The target is the chaperone modulatory protein CbpM from Acetobacteraceae. Its site is mostly helical, mixing hydrophobic and charged side chains, and the binder is a nanobody. All structures and outcomes here come from computation, and none has been measured.

Target sequence: MITLETLCMRIGNVPQDEVLGWIDSDWLRPEGGRGHYLFREIDEARARLILELRDDMGINTEGMPVVLSLLDQLYAARRQMLRLREAISVPRENELRSRLRALLASTQD

Starting nanobody: EVKLVESGGGLVQPGGSLRLSCAASGFTKSLLILGWYRQTPGKQRDLVADIDAMGLAQYGDSVKGRFTISRDNTKNTVYLQMNSLKPEDTAVYYCAARYVGSPPPDYWGQGTQVTVSS

Structure prediction before any mutation:
Amino acid sequence: MITLETLCMRIGNVPQDEVLGWIDSDWLRPEGGRGHYLFREIDEARARLILELRDDMGINTEGMPVVLSLLDQLYAARRQMLRLREAISVPRENELRSRLRALLASTQD
Amino acid sequence: EVKLVESGGGLVQPGGSLRLSCAASGFTKSLLILGWYRQTPGKQRDLVADIDAMGLAQYGDSVKGRFTISRDNTKNTVYLQMNSLKPEDTAVYYCAARYVGSPPPDYWGQGTQVTVSS
């Protein structure tokens, strides 16, 4: 885990008040509390996403929660599909597992 | 300009190791799934490994446990550590990129040859 100061430096020297604003808007949900926030690798990735949506794609404050929600759903779907593929990758294969593996490969993002 | 640049390929003996890297530029970086595919002559490109911006990786069945994909969040660079290499790992390895939720990759590097032979 990393501190707010380290995060801000890593994502391009972003002002700390800006990241605090993202937390206040519930766009970013680190551990800890004000003055003691701790950021995981997933929080750093989300902070970079917010910057790119704003700066490269021009997503405004009103659109940001909607876009973040839709992307969260896409990433969650990917996680569930990869978990399912892992579960059916057990060495002994049967016809049902073969069919599921084939279907999941055709829908893998 | 969208660009993927591979490096690190070469000739190695069975049981050896190589590390591939791929630098991506010209993309909306945090939306990317970056990965590696490989191709032998006369066959389609097969997924070796990919990793999303949140760090979730997947692997092809034949490389699982031997290869490790990782991603540098500051440089938009993906790495493939290839251990315990076998002659059947011989192929051209392509860096590839796609957006989350998209079809198969639309963006490809030029490829780097990996040859595993005694």
């Amino acid at each position: 885990m990393i501190t707010l100061e380290t995060l801000c430096m890593r994502i391009g020297n972003v002002p700390q008040d800006e990241v605090l604003g993202w937390i206040d808007s519930d766009w970013l949900r680190p551990e800890g509390g004000r003055g003691h926030y701790l950021f995981r690798e997933i929080d750093e990735a989300r902070a970079r996403l917010i910057l790119e949506l704003r700066d490269d794609m021009g997503i405004n404050t009103e659109g940001m929660p909607v876009v973040l929600s839709l992307l969260d759903q896409l990433y969650a779907a990917r996680r569930q599909m990869l978990r399912l593929r892992e579960a059916i990758s057990v060495p002994r294969e049967n016809e049902l597992r073969s069919r599921l593996r084939a279907l999941l490969a055709s829908t893998q993002d | 300009e969208v660009k993927l640049v591979e490096s690190g390929g070469g000739l190695v003996q069975p049981g050896g190791s190589l590390r591939l890297s791929c630098a991506a530029s010209g993309f909306t970086k945090s939306l990317l799934i970056l990965g590696w595919y490989r191709q032998t002559p006369g066959k389609q490109r097969d997924l070796v490994a990919d990793i999303d911006a949140m760090g979730l990786a997947q692997y092809g069945d034949s490389v699982k446990g031997r290869f490790t994909i990782s991603r540098d969040n500051t440089k938009n660079t993906v790495y493939l550590q290839m251990n315990s290499l076998k002659p059947e790992d011989t192929a051209v390895y392509y860096c590839a990129a796609r957006y989350v939720g998209s079809p198969p990759p639309d963006y490809w590097g030029q490829g780097t040859q990996v040859t595993v032979s005694s």

Numbering runs sequentially along each chain, not by an antibody scheme. At the start, CDR1 lies against target Leu49, Glu52, Met57 and Leu71. CDR2 covers target Tyr75, Arg78 and Leu82, and CDR3 reaches target Leu74 and Tyr75. Each variant is made from the incumbent, the best design so far, and compared with it.

## Positions 30 and 52

Mutating serine 30 to valine and aspartate 52 to valine in the binder should make binding far weaker. Ser30 hydrogen-bonds to target Glu52, and Asp52 forms a salt bridge with target Arg78. A valine side chain can do neither, but the variant has no reliable pose and the two effects cannot be separated.

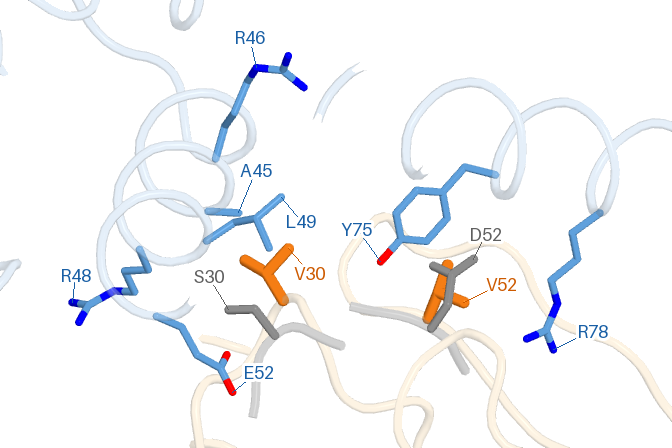
Serine 30 and aspartate 52 to valine near target Glu52 and Arg78, with old side chains gray, new ones orange and target residues blue. Here and below, any dashes link polar atoms that lie close in one sampled model; some don't hold up in repeat predictions, and the text doesn't count them.

## Position 33

In silico, the affinity of the isoleucine 33 to phenylalanine variant falls steeply. Ile33 rests against target Arg78. The variant cannot be placed with confidence, perhaps because a rigid ring crowds the arginine.

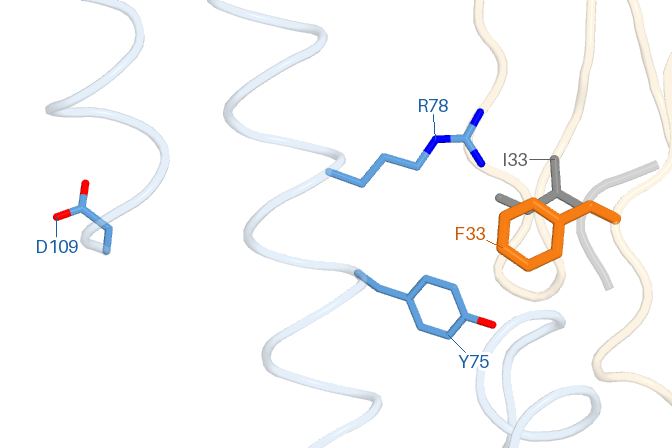
Isoleucine 33 to phenylalanine, with target Tyr75 and Arg78.

## Positions 51 and 101

Set against the incumbent, isoleucine 51 to leucine with glycine 101 to aspartate is predicted to bind more weakly. The original residues only graze target Arg78 and Leu74, respectively, and the new pose is uncertain, so contacts do not explain the loss.

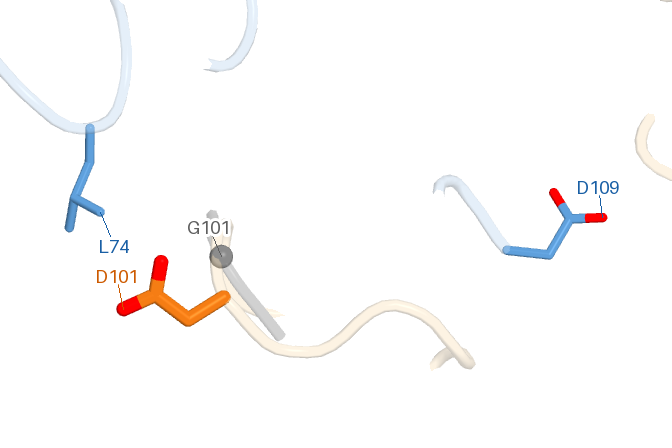
Glycine 101 to aspartate, with target Leu74 and Asp109.

## Positions 50 and 101

With aspartate 50 to lysine and glycine 101 to asparagine, the binder is expected to fall far short of the incumbent. Asp50 makes a second salt bridge to target Arg78, which lysine would probably repel. No dependable pose emerges, and replacing the glycine beside target Leu74 may also contribute.

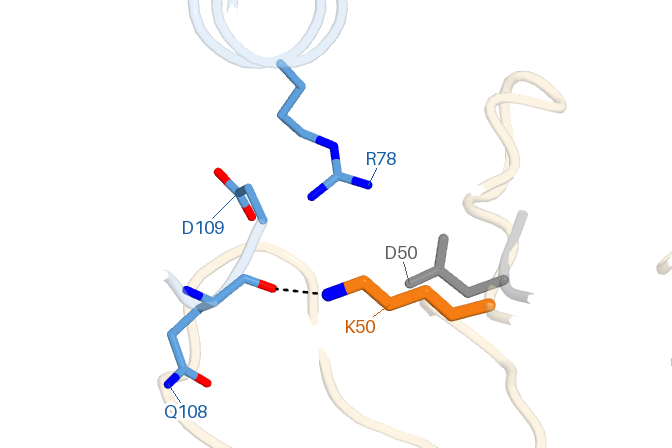
Aspartate 50 to lysine, with target Arg78 and Asp109.

## Position 29

For lysine 29 to arginine, predicted binding stays about where it was. Lys29 hydrogen-bonds to target Glu52 through its backbone, whereas Arg29 only brushes it. Keeping a positive charge nearby may be enough. The incumbent retains lysine.

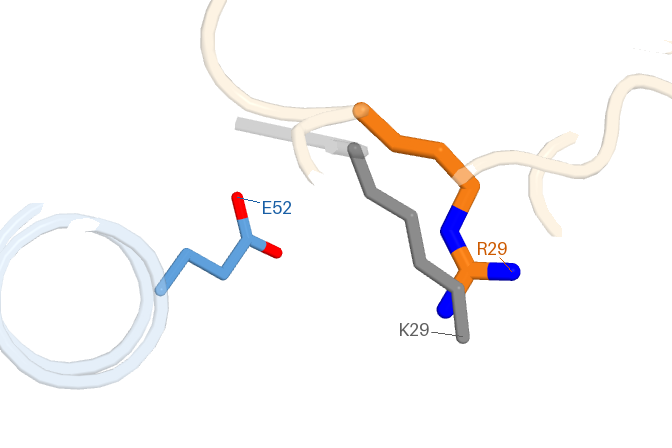
Lysine 29 to arginine, beside target Glu52.

## Positions 28 and 98

Mutating threonine 28 to leucine and arginine 98 to tyrosine should make binding tighter. Leu28 meets target Glu52 and Met57 as threonine does, but offers more hydrophobic surface. Tyr98 replaces a positive charge near target Arg78 with a hydrogen bond to it.

Binder Phe27 also settles against target Asp56 and Met57, and Lys29 gains a salt bridge to target Glu52, while Ser30 loses its backbone bond to target Tyr75. Either mutation could account for the gain, and both enter the new incumbent.

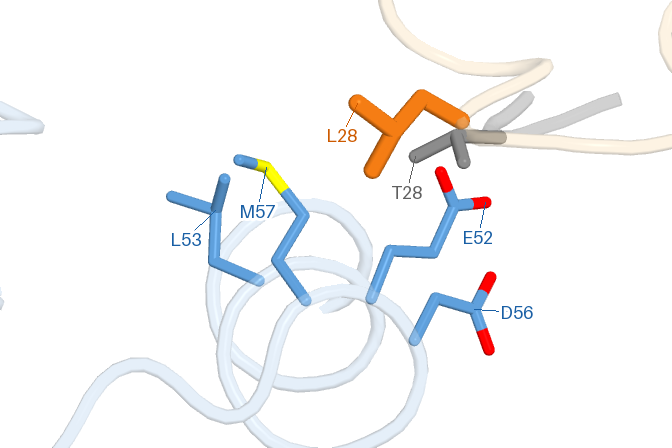
Threonine 28 to leucine, with target Glu52 and Met57.

## Position 98

The computed affinity of the tyrosine 98 to alanine variant is on par with the incumbent's. The hydrogen bond to target Arg78 disappears, as does the contact of binder Phe27 with target Met57. The preceding gain therefore probably owes more to Leu28, or to removing arginine, than to tyrosine itself. Tyr98 stays.

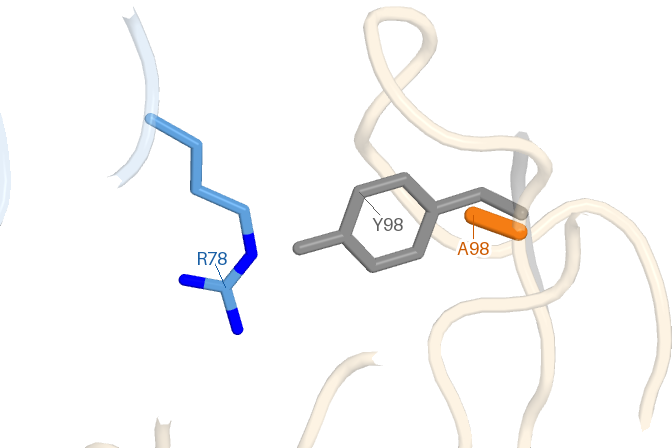
Tyrosine 98 to alanine, beside target Arg78.

## Position 100

Compared with the incumbent, valine 100 to serine is predicted to bind much more weakly. Val100 sits against target Leu74 and Tyr75, while serine scarcely reaches Leu74, and binder Tyr98 loses its bond to target Arg78. This patch seems to need nonpolar cover that a small hydroxyl side chain cannot supply.

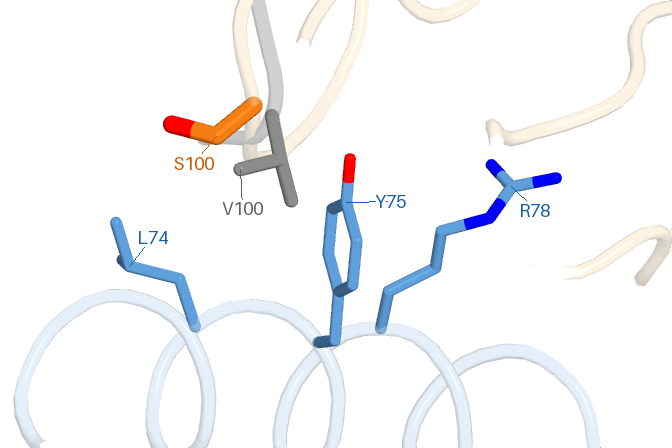
Valine 100 to serine, with target Leu74 and Tyr75.

## Position 50

Carrying aspartate 50 to tryptophan, the binder should trail the incumbent by a wide margin. A bulky neutral ring replaces the carboxylate paired with target Arg78, and no convincing pose remains. Position 50 matters by itself, whether through charge, size or both.

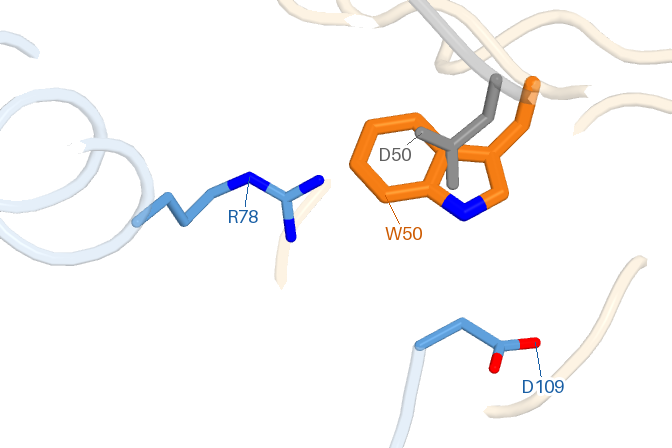
Aspartate 50 to tryptophan, with target Arg78 and Asp109.

## Positions 58 and 100

With glutamine 58 to tyrosine and valine 100 to tyrosine, modelled binding gets worse. Tyr58 keeps target Leu82 and adds packing against Arg85, while Tyr100 extends beyond target Leu74 and Tyr75 to Arg78. However, binder Tyr98 and Phe27 lose their contacts with target Arg78 and Met57. The Ala98 variant tolerates those same losses, so the contacts leave this decline unexplained.

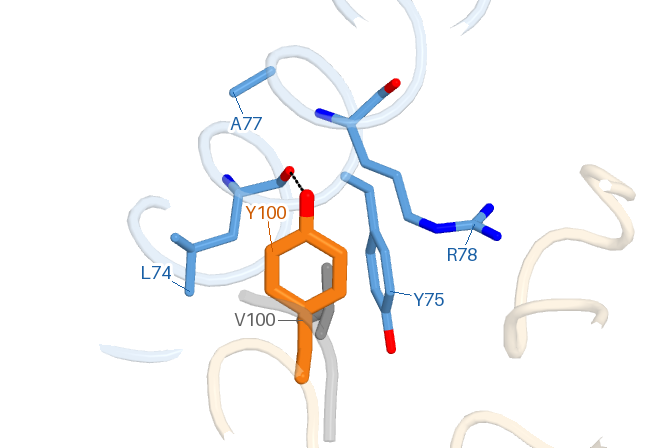
Valine 100 to tyrosine, with target Leu74, Tyr75 and Arg78.

## Position 54

Changing methionine 54 to tyrosine should tighten binding. In the incumbent, Met54 touches target Ile42 and Tyr75. Tyrosine keeps both and adds target Ala45 and Arg46, and framework Thr74 of the binder gains a hydrogen bond to target Arg48. The flat ring plausibly fills this space between helices better than a flexible chain. This variant becomes the incumbent.

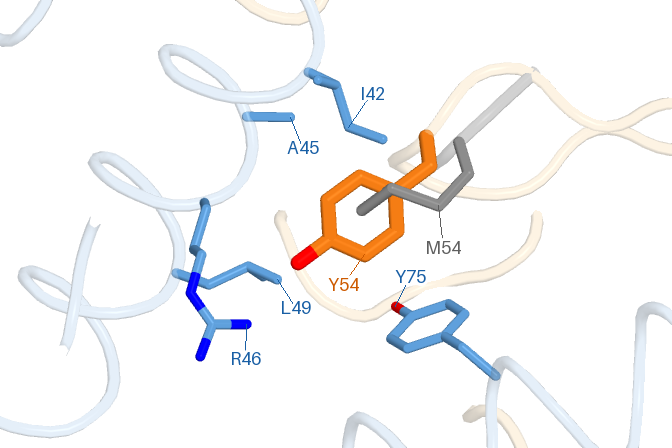
Methionine 54 to tyrosine, with target Ile42, Ala45, Arg46 and Tyr75.

## Positions 27 and 101

In silico, phenylalanine 27 to histidine with glycine 101 to leucine lowers affinity sharply. His27 gives up most of the contact with target Asp56. Leu101 gains packing against target Leu74, but binder Tyr54 loses target Arg46. The cost could lie in poorer CDR1 packing or in losing glycine's backbone freedom.

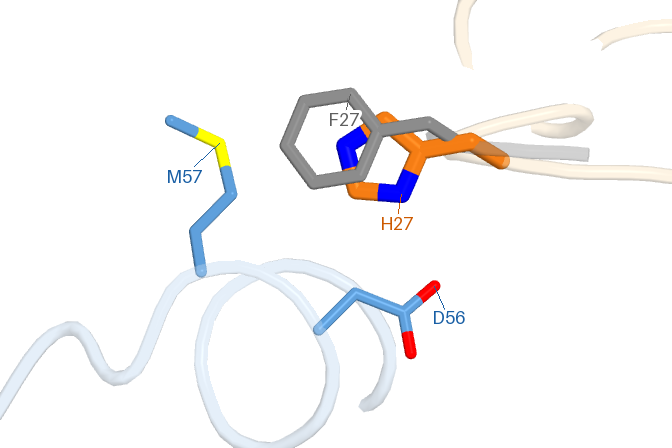
Phenylalanine 27 to histidine, with target Asp56 and Met57.

## Positions 30 and 50

Against the incumbent, serine 30 to glutamate with aspartate 50 to arginine is predicted to bind far more weakly. Both trade favorable polar contacts for likely repulsion: Glu30 faces target Glu52, and Arg50 lies near target Arg78 and Arg85. The pose shifts, drawing binder Tyr54 off target Ile42 and Ala45. New contacts with target Asp72 and Tyr75 apparently fail to compensate.

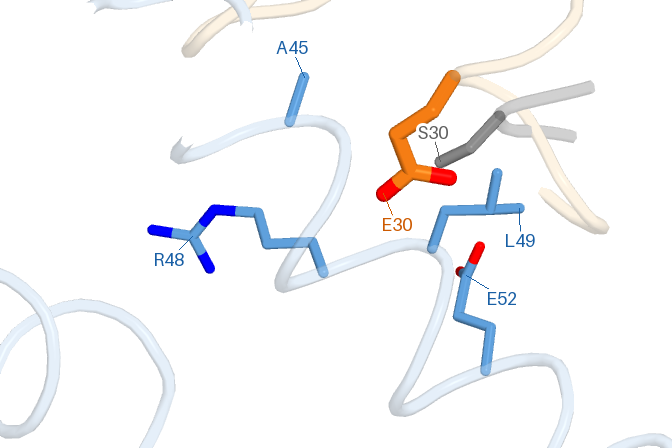
Serine 30 to glutamate, with target Leu49 and Glu52.

## Positions 31 and 54

With leucine 31 to methionine and tyrosine 54 to tryptophan included, the binder is expected to underperform the incumbent. Met31 keeps target Leu71 but exchanges Leu49 for Leu53 and Met57. Trp54 swaps target Arg46 for Leu49, and binder Thr74 loses its bond to target Arg48. Both new side chains are hydrophobic, so the problem may be the shape of either.

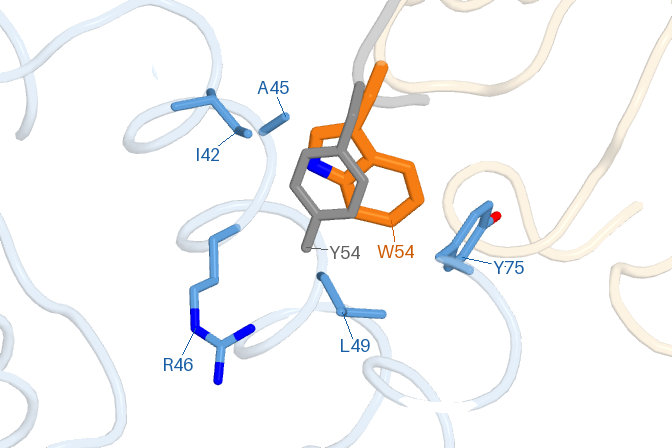
Tyrosine 54 to tryptophan, with target Ile42, Arg46, Leu49 and Tyr75.

## Positions 29 and 104

For lysine 29 to leucine with proline 104 to threonine, predicted binding gets worse. Leu29 loses the backbone bond to target Glu52 and offers it no complementary charge. Binder Thr74 again lets go of target Arg48. Neither residue at 104 makes a lasting contact, though proline may help shape CDR3.

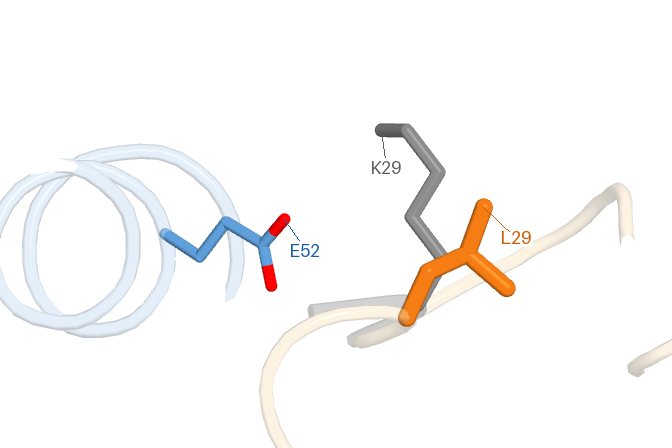
Lysine 29 to leucine, beside target Glu52.

## Position 52

Mutating aspartate 52 to lysine should weaken binding greatly. Asp52 lies against target Tyr75 and pairs with target Arg78. The variant has no trustworthy pose, but losing that pair and setting a positive charge beside the arginine is a likely cause.

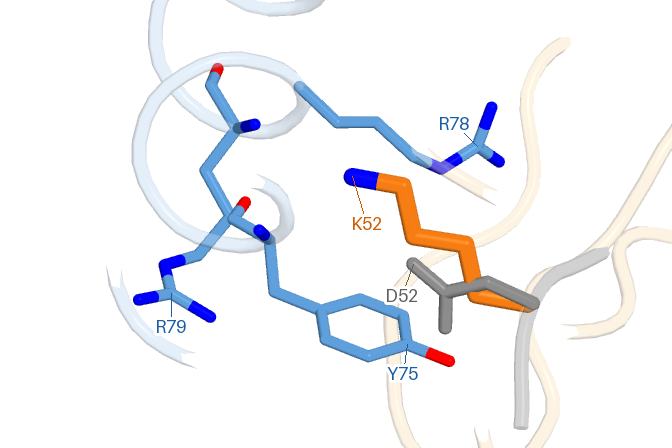
Aspartate 52 to lysine, laid onto the earlier design's pose, with target Tyr75, Arg78 and Arg79.

## Positions 59 and 98

In silico, tyrosine 59 to valine with tyrosine 98 to arginine improves affinity over the incumbent. Tyr59 only skims target Arg85, and Val59 has no steady partner. Arg98 is again close to target Arg78, but now forms a salt bridge with target Asp109, which may offset the repulsion. Binder Leu31 also gains a backbone hydrogen bond to target Tyr75. Neither mutation is tested alone, and both are carried forward.

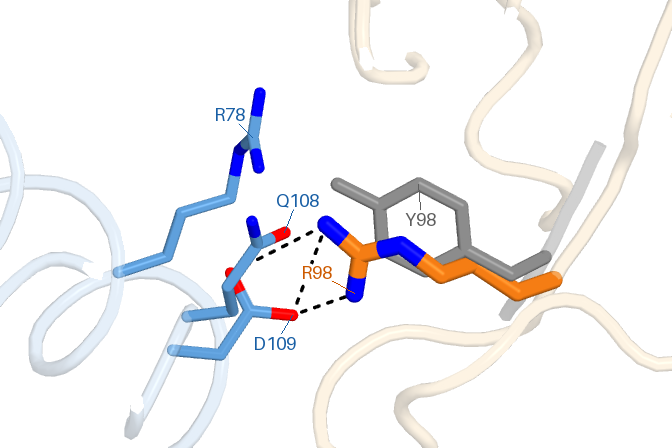
Tyrosine 98 to arginine, with target Arg78, Gln108 and Asp109.

## Positions 28 and 54

Relative to the new incumbent, leucine 28 to tyrosine with tyrosine 54 to aspartate is predicted to bind far more weakly. Aspartate would put a short, charged group on the largely nonpolar target surface of Ile42, Ala45, Leu49 and Tyr75. Tyr28 might also fit poorly against target Glu52 and Met57. Without a reliable pose, both explanations remain tentative.

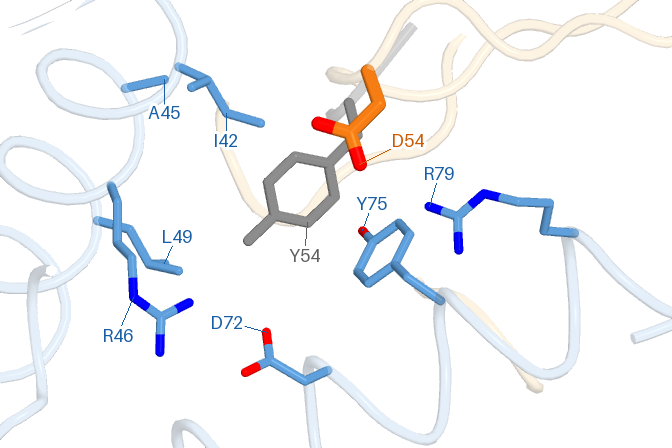
Tyrosine 54 to aspartate, with target Ile42, Ala45, Leu49 and Tyr75.

## Position 52 again

With aspartate 52 to leucine, the binder is expected to fall far behind the incumbent. Leucine preserves the packing against target Tyr75 and Arg78 but cannot form the salt bridge. Binder Lys29 and Leu31 also lose their salt bridge to target Glu52 and backbone bond to target Tyr75, despite gains elsewhere. Together with the valine and lysine variants, this suggests that position 52 needs its negative charge.

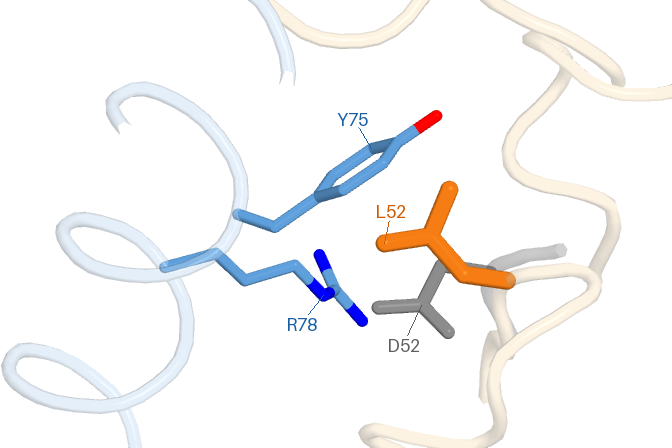
Aspartate 52 to leucine, with target Tyr75 and Arg78.

## What the target favors

The best design carries threonine 28 to leucine, methionine 54 to tyrosine and tyrosine 59 to valine, with position 98 back at its starting arginine. It is predicted to bind far better than the start, and confidence in its modelled interface is moderate.

Final nanobody: EVKLVESGGGLVQPGGSLRLSCAASGFLKSLLILGWYRQTPGKQRDLVADIDAYGLAQVGDSVKGRFTISRDNTKNTVYLQMNSLKPEDTAVYYCAARYVGSPPPDYWGQGTQVTVSS

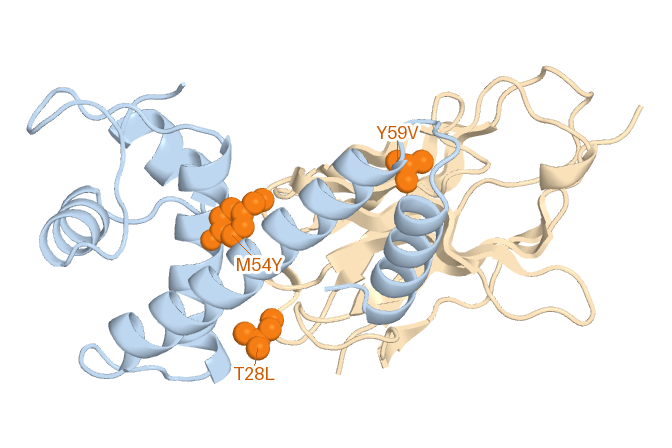
The final complex, with the target pale blue, the binder pale orange and side chains that differ from the start as orange spheres.

The predictions favor a binder that meets target Arg78 with two aspartates, at 50 and 52, and an aliphatic Ile33 alongside. At target Glu52 they favor a small hydrogen-bonding residue at binder position 30 and a positive one at 29, either lysine or arginine.

Around these polar anchors, they favor hydrophobic side chains of fitting size: Tyr54 between target Ile42 and Tyr75, Val100 over target Leu74 and Tyr75, and probably Phe27, Leu28 and Leu31 in CDR1. Binder position 98 is more permissive, and the separate value of Val59 is unresolved.

They argue against removing or reversing either aspartate's charge, placing small polar residues at 54 or 100, and adding a ring at 33. Every variant replacing binder Gly101 also fares worse, though always alongside another mutation. Extra bulk deserves caution, since several variants gain contacts and still lose predicted affinity.